Tuning a nanobody against CbiX

The starting design is a 113-residue nanobody that sits across two helices, a strand and a loop of the cobalamin biosynthesis protein CbiX from a Planctomycetota bacterium. Every structure and outcome here is a computer prediction, not a laboratory measurement.

Target: MLGILLVDHGSRRAEANAQLDDMAARVARLLPPGTPLATAHLDVCAPTIADGIAVLLARGCDELRVLLYFLSDGRHVREDIPGLVRAALAAHPQVRWSMGGALGPDDVLAQLMLARAGITPASSPP

Starting binder: DVQLQASGGGSVQAGGSLRLSCVASQNINNFFLLGWYRQVPGSQRERVALIQARRSFYAGSVEGRFTISRDNAKNSIYLQMNNLKPEDSAVYYCRAADPNSYWGQGTQVTVSS

Numbering runs sequentially along each chain, not by an antibody scheme. The binder's Phe32 (CDR1) rests on the target's Ala24, Ala25, Ala28 and Leu37, while CDR2 covers the surface around target Pro47 and Val55. Binder Arg47 (framework) and Arg95 (CDR3) form salt bridges with target Asp21 and Asp22, respectively. Each round mutates the best binder so far, called the parent.

1. Problem: In CDR2, Leu50 touches target Pro47, and Phe57 touches target Ala46, Pro47 and Asp51. In CDR3, Arg95 pairs with target Asp22. Is binding weaker or stronger with phenylalanine in place of Leu50, tryptophan in place of Phe57 and lysine in place of Arg95? Solution: Far weaker, by prediction. No reliable binding pose emerges. The larger rings may crowd the target's loop, but no single mutation can be blamed.

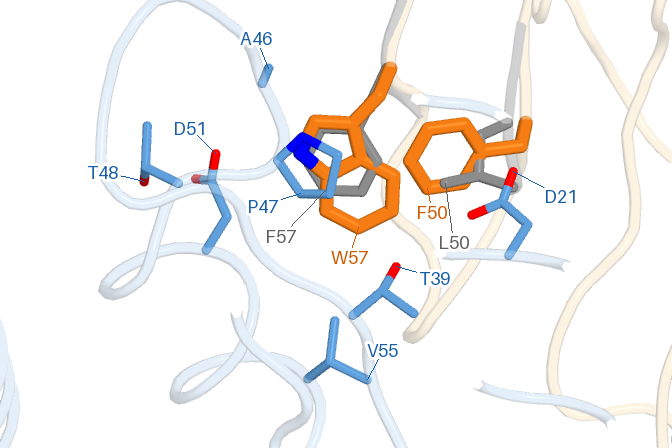
Tryptophan in place of Phe57 and phenylalanine in place of Leu50, overlaid on the parent's pose near target Pro47 and Asp51, with old side chains gray, new ones orange and target residues blue. The close-ups each come from a single predicted structure, whose polar contacts are dashed; only those that persist from model to model count as bonds in the text.

2. Problem: CDR3's Pro99 leans on target Ala28 and Arg29. Suppose serine takes its place: is this a poorer binder? Solution: No, it is predicted to be a better one, and becomes the parent. Serine only grazes target Ala25, Ala28 and Arg29, so the gain may come from freeing the backbone of proline's constraint.

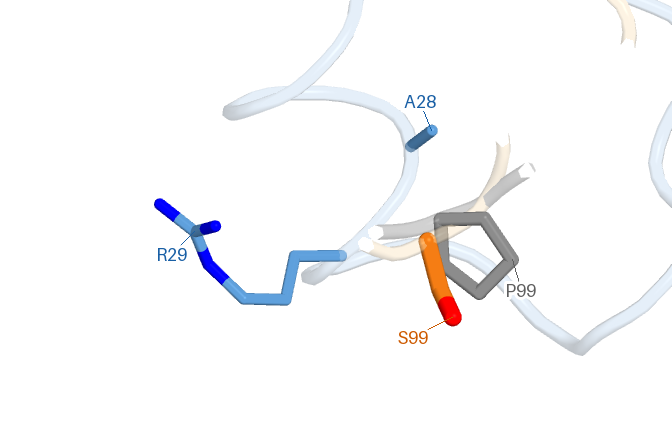
Serine in place of Pro99, beside target Ala28 and Arg29.

3. Problem: CDR3's Asp98 hardly reaches target Ala25 and Ala28. True or false: tyrosine in its place boosts affinity? Solution: False; predicted affinity falls sharply. Tyrosine lies against target Pro33 and Gly34 and hydrogen-bonds to the latter's backbone, added contacts that do not explain the loss.

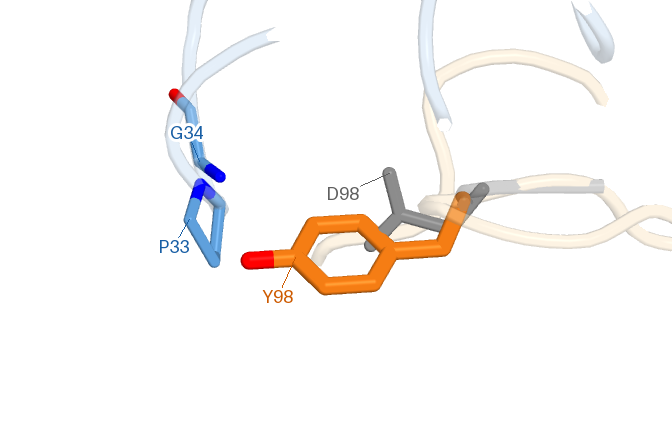
Tyrosine in place of Asp98, beside target Pro33 and Gly34.

4. Problem: CDR1's Asn30 has no steady contact, CDR2's Arg55 rests on target Ala54 and Val55, and binder Asp98 grazes target Ala25 and Ala28. Weaker or stronger: aspartate in place of Asn30, phenylalanine in place of Arg55 and tyrosine in place of Asp98? Solution: Stronger, as modelled, and all three carry forward. Asp30 brushes target Arg59, and Tyr98 repeats its round 3 contacts. Phe55 keeps arginine's partners, and binder Phe57 now also reaches target Val55. An uncharged ring plausibly suits this nonpolar patch, though this round cannot apportion the credit.

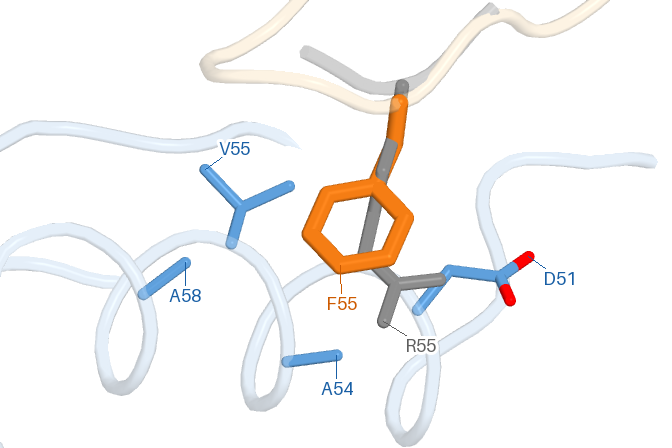
Phenylalanine in place of Arg55, beside target Ala54 and Val55.

5. Problem: CDR1's Phe31 makes no lasting contact with the target. Suppose serine replaces it: does binding suffer? Solution: Yes, predicted binding is much poorer. The variant finds no dependable pose. Lost contacts cannot explain this, but the ring may support the shape of CDR1.

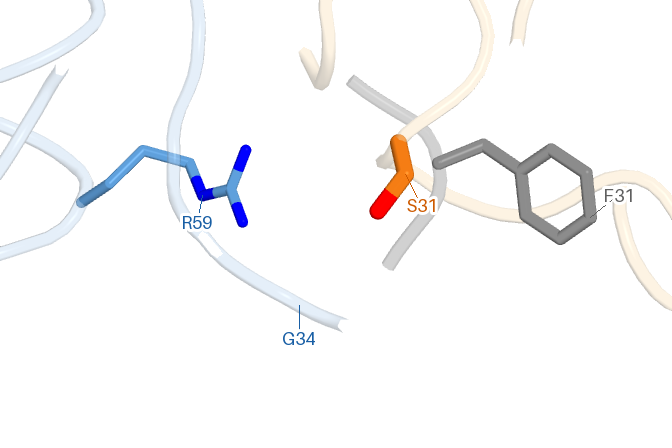
Serine in place of Phe31, with target Gly34 and Arg59.

6. Problem: The binder's Phe55 covers target Ala54 and Val55. True or false: arginine in its place raises affinity? Solution: False; computed affinity drops steeply. Arginine keeps both partners and adds a salt bridge to target Asp51, but binder Phe57 loses target Val55. This lone reversal shows that Phe55 matters in this parent, probably because covering the nonpolar patch is worth more than the charge pair.

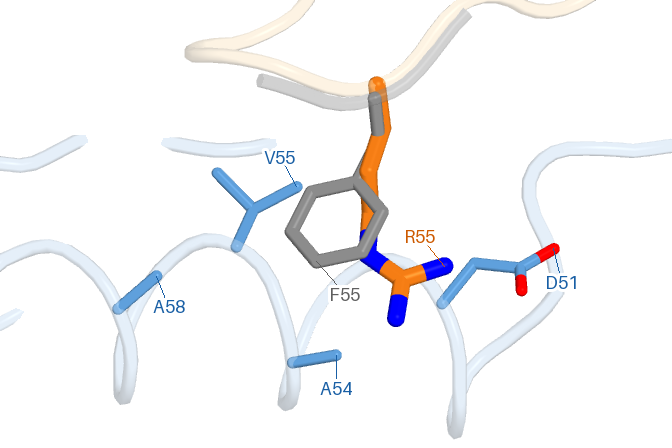
Arginine in place of Phe55, near target Asp51, Ala54 and Val55.

7. Problem: The binder's Ser99 skims target Ala25, Ala28, Arg29 and Pro33. Weaker or stronger with tyrosine in its place? Solution: Weaker, the prediction says. Tyrosine only brushes the first three, so it seems to add bulk without useful packing.

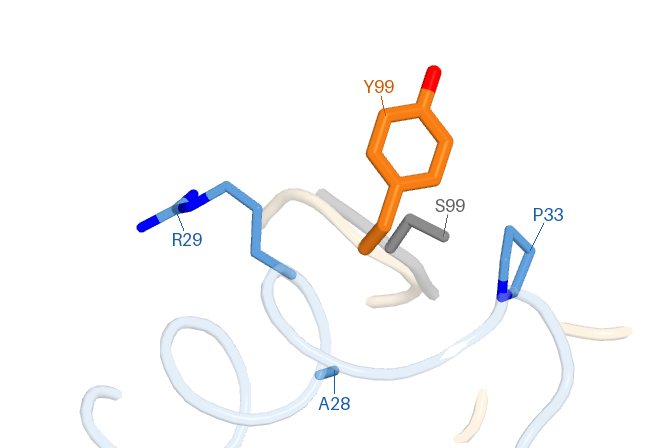
Tyrosine in place of Ser99, near target Ala28, Arg29 and Pro33.

8. Problem: CDR1's Asn29 has no steady partner, CDR2's Ala53 touches target Arg59, and binder Phe55 covers target Ala54 and Val55. Suppose aspartate stands in place of both Asn29 and Ala53, and arginine in place of Phe55: is the binder poorer? Solution: Yes, it is expected to be far poorer. The mutated positions' contacts are unchanged, but binder Phe57 again loses target Val55. Given round 6, Arg55 could account for the drop, leaving the aspartates' effects unknown.

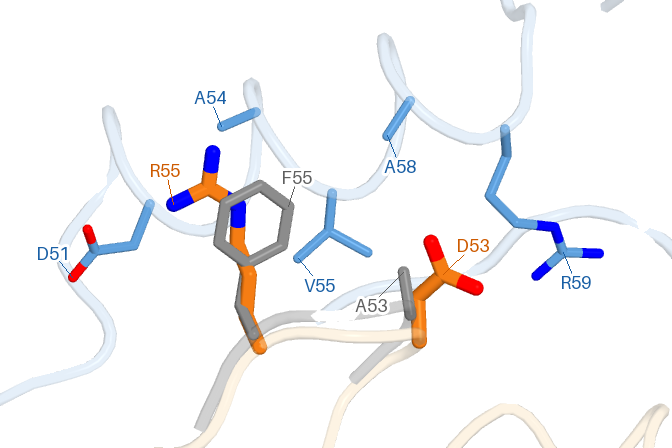
Arginine in place of Phe55 and aspartate in place of Ala53, near target Ala54, Val55 and Arg59.

9. Problem: CDR1's Leu33 touches target Asp21. In CDR2, Gln52 hydrogen-bonds to target Thr39 and touches target Val55, while Ala53 meets target Arg59. True or false: affinity rises with proline in place of Leu33, glutamate in place of Gln52 and glutamine in place of Ala53? Solution: False; modelled affinity plunges. No convincing pose remains. Proline may distort the backbone, and glutamate lacks glutamine's side-chain hydrogen-bond donor, but the effects cannot be separated.

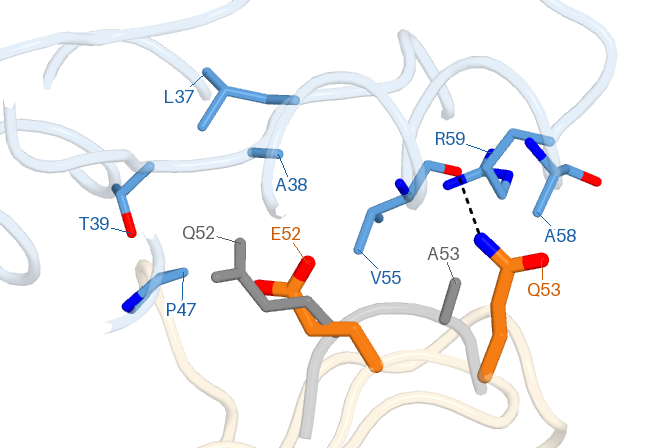
Glutamate in place of Gln52 and glutamine in place of Ala53, near target Thr39, Val55 and Arg59.

10. Problem: Binder Phe32 sits on target Ala24, Ala28 and Leu37; binder Leu50 now meets target Asp21; and binder Phe57 spans target Ala46, Pro47, Asp51 and Val55. Suppose we have leucine in place of Phe32, serine in place of Leu50 and alanine in place of Phe57: is binding poorer? Solution: Yes, far poorer by prediction. The binder cannot be placed reliably, probably because shrinking three side chains removes too much nonpolar surface.

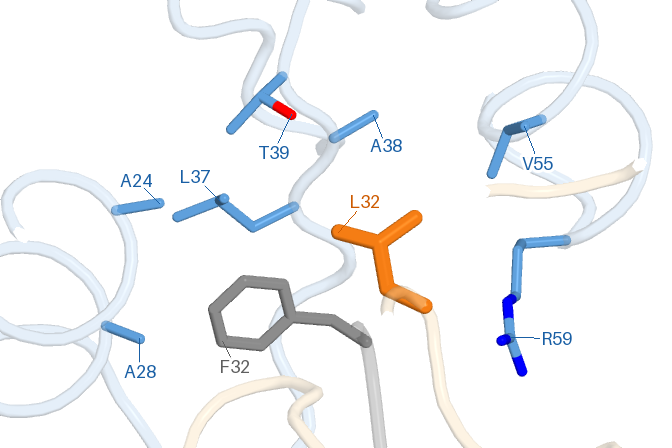
Leucine in place of Phe32, near target Ala24, Ala28 and Leu37.

11. Problem: Binder Ala53 meets target Arg59, binder Phe55 covers target Ala54 and Val55, and binder Tyr98 holds target Pro33 and Gly34. True or false: aspartate in place of Ala53, arginine in place of Phe55 and aspartate in place of Tyr98 improve affinity? Solution: False; expected affinity is much lower. Asp53 and Arg55 keep the same partners, while Asp98 leaves the target's loop and grazes target Ala25 and Ala28. Losing Phe55 may again be explanation enough.

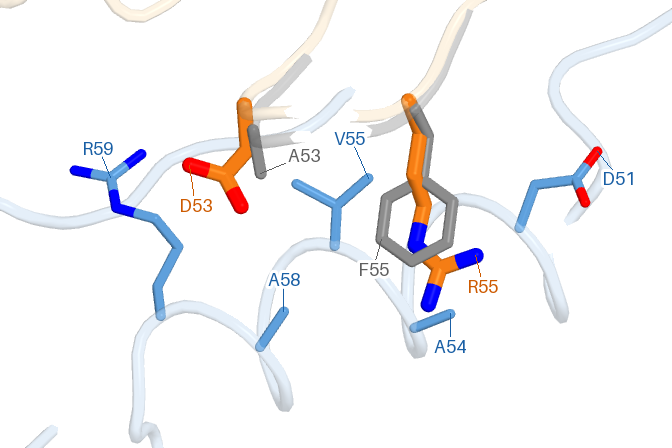
Arginine in place of Phe55 and aspartate in place of Ala53, with target Ala54, Val55 and Arg59.

12. Problem: The binder's Leu33 lies against target Asp21. Weaker or stronger with threonine in its place? Solution: Much weaker, as computed. Threonine makes no steady contact, and although new contacts form elsewhere, binder Gln52 loses its hydrogen bond to the backbone of target Thr39. The new side chain is probably too short to reach the helix.

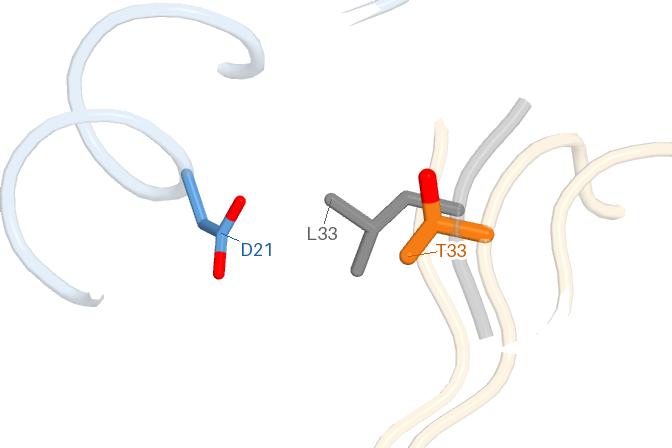
Threonine in place of Leu33, with target Asp21.

13. Problem: CDR3's Ser101 only just meets target Ala25. Suppose glycine takes its place: is the binder poorer? Solution: Yes, its predicted binding is far poorer. The faint contact persists, while others shift: binder Tyr98 gains a hydrogen bond to the backbone of target Thr35, and the framework loses some packing on target Glu15 and Ala18. Glycine may loosen CDR3, but the contacts give no clear cause.

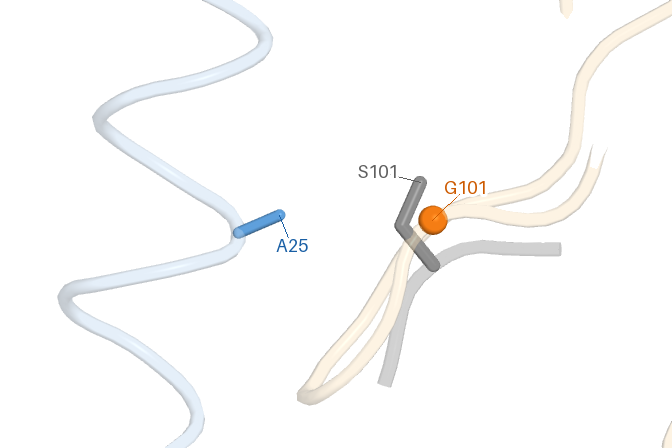
Glycine in place of Ser101, with target Ala25.

14. Problem: Binder Phe55 covers target Ala54 and Val55, binder Tyr98 holds target Pro33 and Gly34, and binder Ser99 skims the surface around target Ala28. True or false: arginine in place of Phe55, aspartate in place of Tyr98 and proline in place of Ser99 lift affinity? Solution: False; predicted affinity falls a long way. Arg55 keeps the same partners and Pro99 regains target Ala28 and Arg29, but Asp98 has no steady contact and binder Phe57 loses target Val55. The loss fits the preferences seen in rounds 2 and 6.

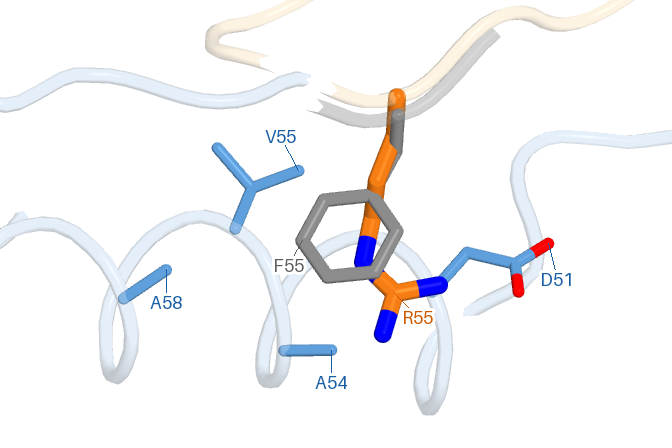
Arginine in place of Phe55, with target Asp51, Ala54, Val55 and Ala58.

15. Problem: The binder's Phe57 bridges the target's loop at Ala46 and Pro47 and its helix at Asp51 and Val55. Weaker or stronger with leucine in its place? Solution: Far weaker, as modelled. No trustworthy pose is found. Leucine is also nonpolar, so the ring's flat shape and reach probably matter. Round 1 hints that a larger ring is no remedy, though tryptophan is never tested alone here.

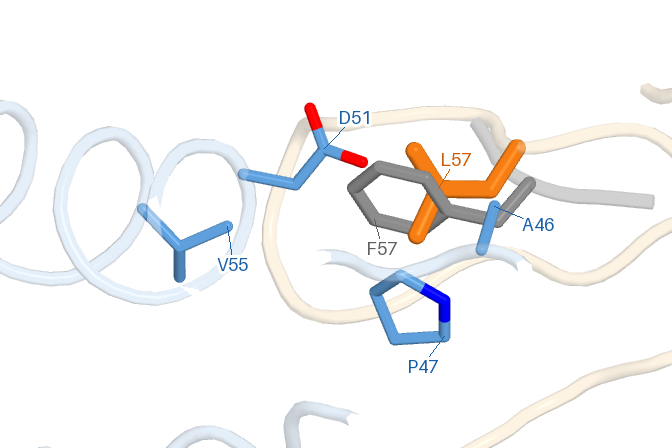
Leucine in place of Phe57, among target Ala46, Pro47, Asp51 and Val55.

16. Problem: In CDR1, Asn29 has no steady partner; Phe32 sits on target Ala24, Ala28 and Leu37; and Leu33 touches target Asp21. Suppose we have aspartate in place of Asn29, tryptophan in place of Phe32 and methionine in place of Leu33: is the binder poorer? Solution: No, it is predicted to be better, and all three are kept. Trp32 trades target Ala28 for target Thr39, Met33 keeps target Asp21, and Asp29 has no steady contact. Binder Tyr37 also gains packing against target Asp21. The broader ring and long, flexible methionine may fill the space better, but no mutation earns the credit alone.

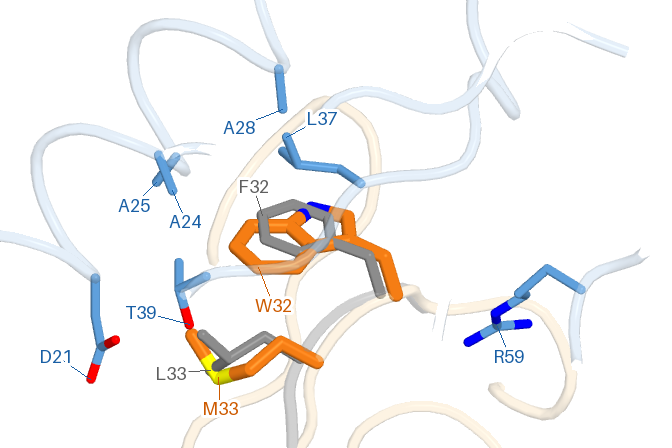
Tryptophan in place of Phe32 and methionine in place of Leu33, near target Asp21, Ala24, Leu37 and Thr39.

The round 16 design is the best overall, with a confidently modelled interface and far better predicted binding than the start. It carries Asp29, Asp30, Trp32, Met33, Phe55, Tyr98 and Ser99.

Final binder: DVQLQASGGGSVQAGGSLRLSCVASQNIDDFWMLGWYRQVPGSQRERVALIQARFSFYAGSVEGRFTISRDNAKNSIYLQMNNLKPEDSAVYYCRAAYSNSYWGQGTQVTVSS

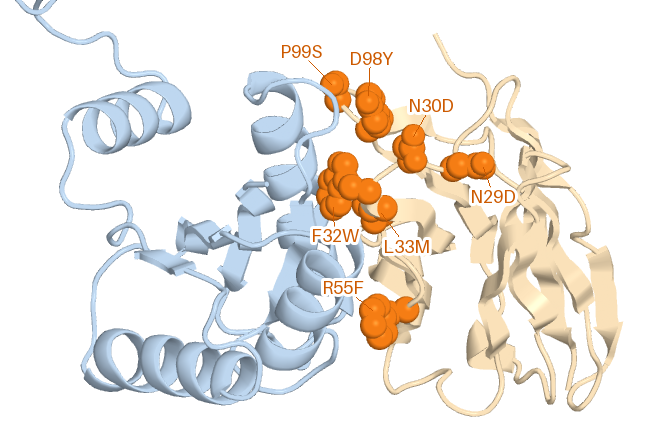
The final complex, with the target pale blue, the binder pale orange and side chains that differ from the start as orange spheres.

So what does CbiX want from a binder? The predictions favor phenylalanine at binder positions 55 and 57, covering the target's Ala54, Val55 and Pro47. They favor an aromatic residue at binder position 32 against target Ala24 and Leu37, a long nonpolar one at 33, phenylalanine at 31, and serine at 99 and 101. Binder Tyr98 reaches the target's Pro33 loop, but its own benefit is unproven, since it hurts when introduced alone.

The best model also retains polar anchors, none tested singly: binder Tyr37 and Arg47 on target Asp21, binder Arg95 on target Asp22, and binder Gln52 on target Thr39. The predictions argue against arginine at binder position 55 even with a salt bridge, shrinking the nonpolar side chains at 31, 33 or 57, proline or tyrosine at 99, and glycine at 101.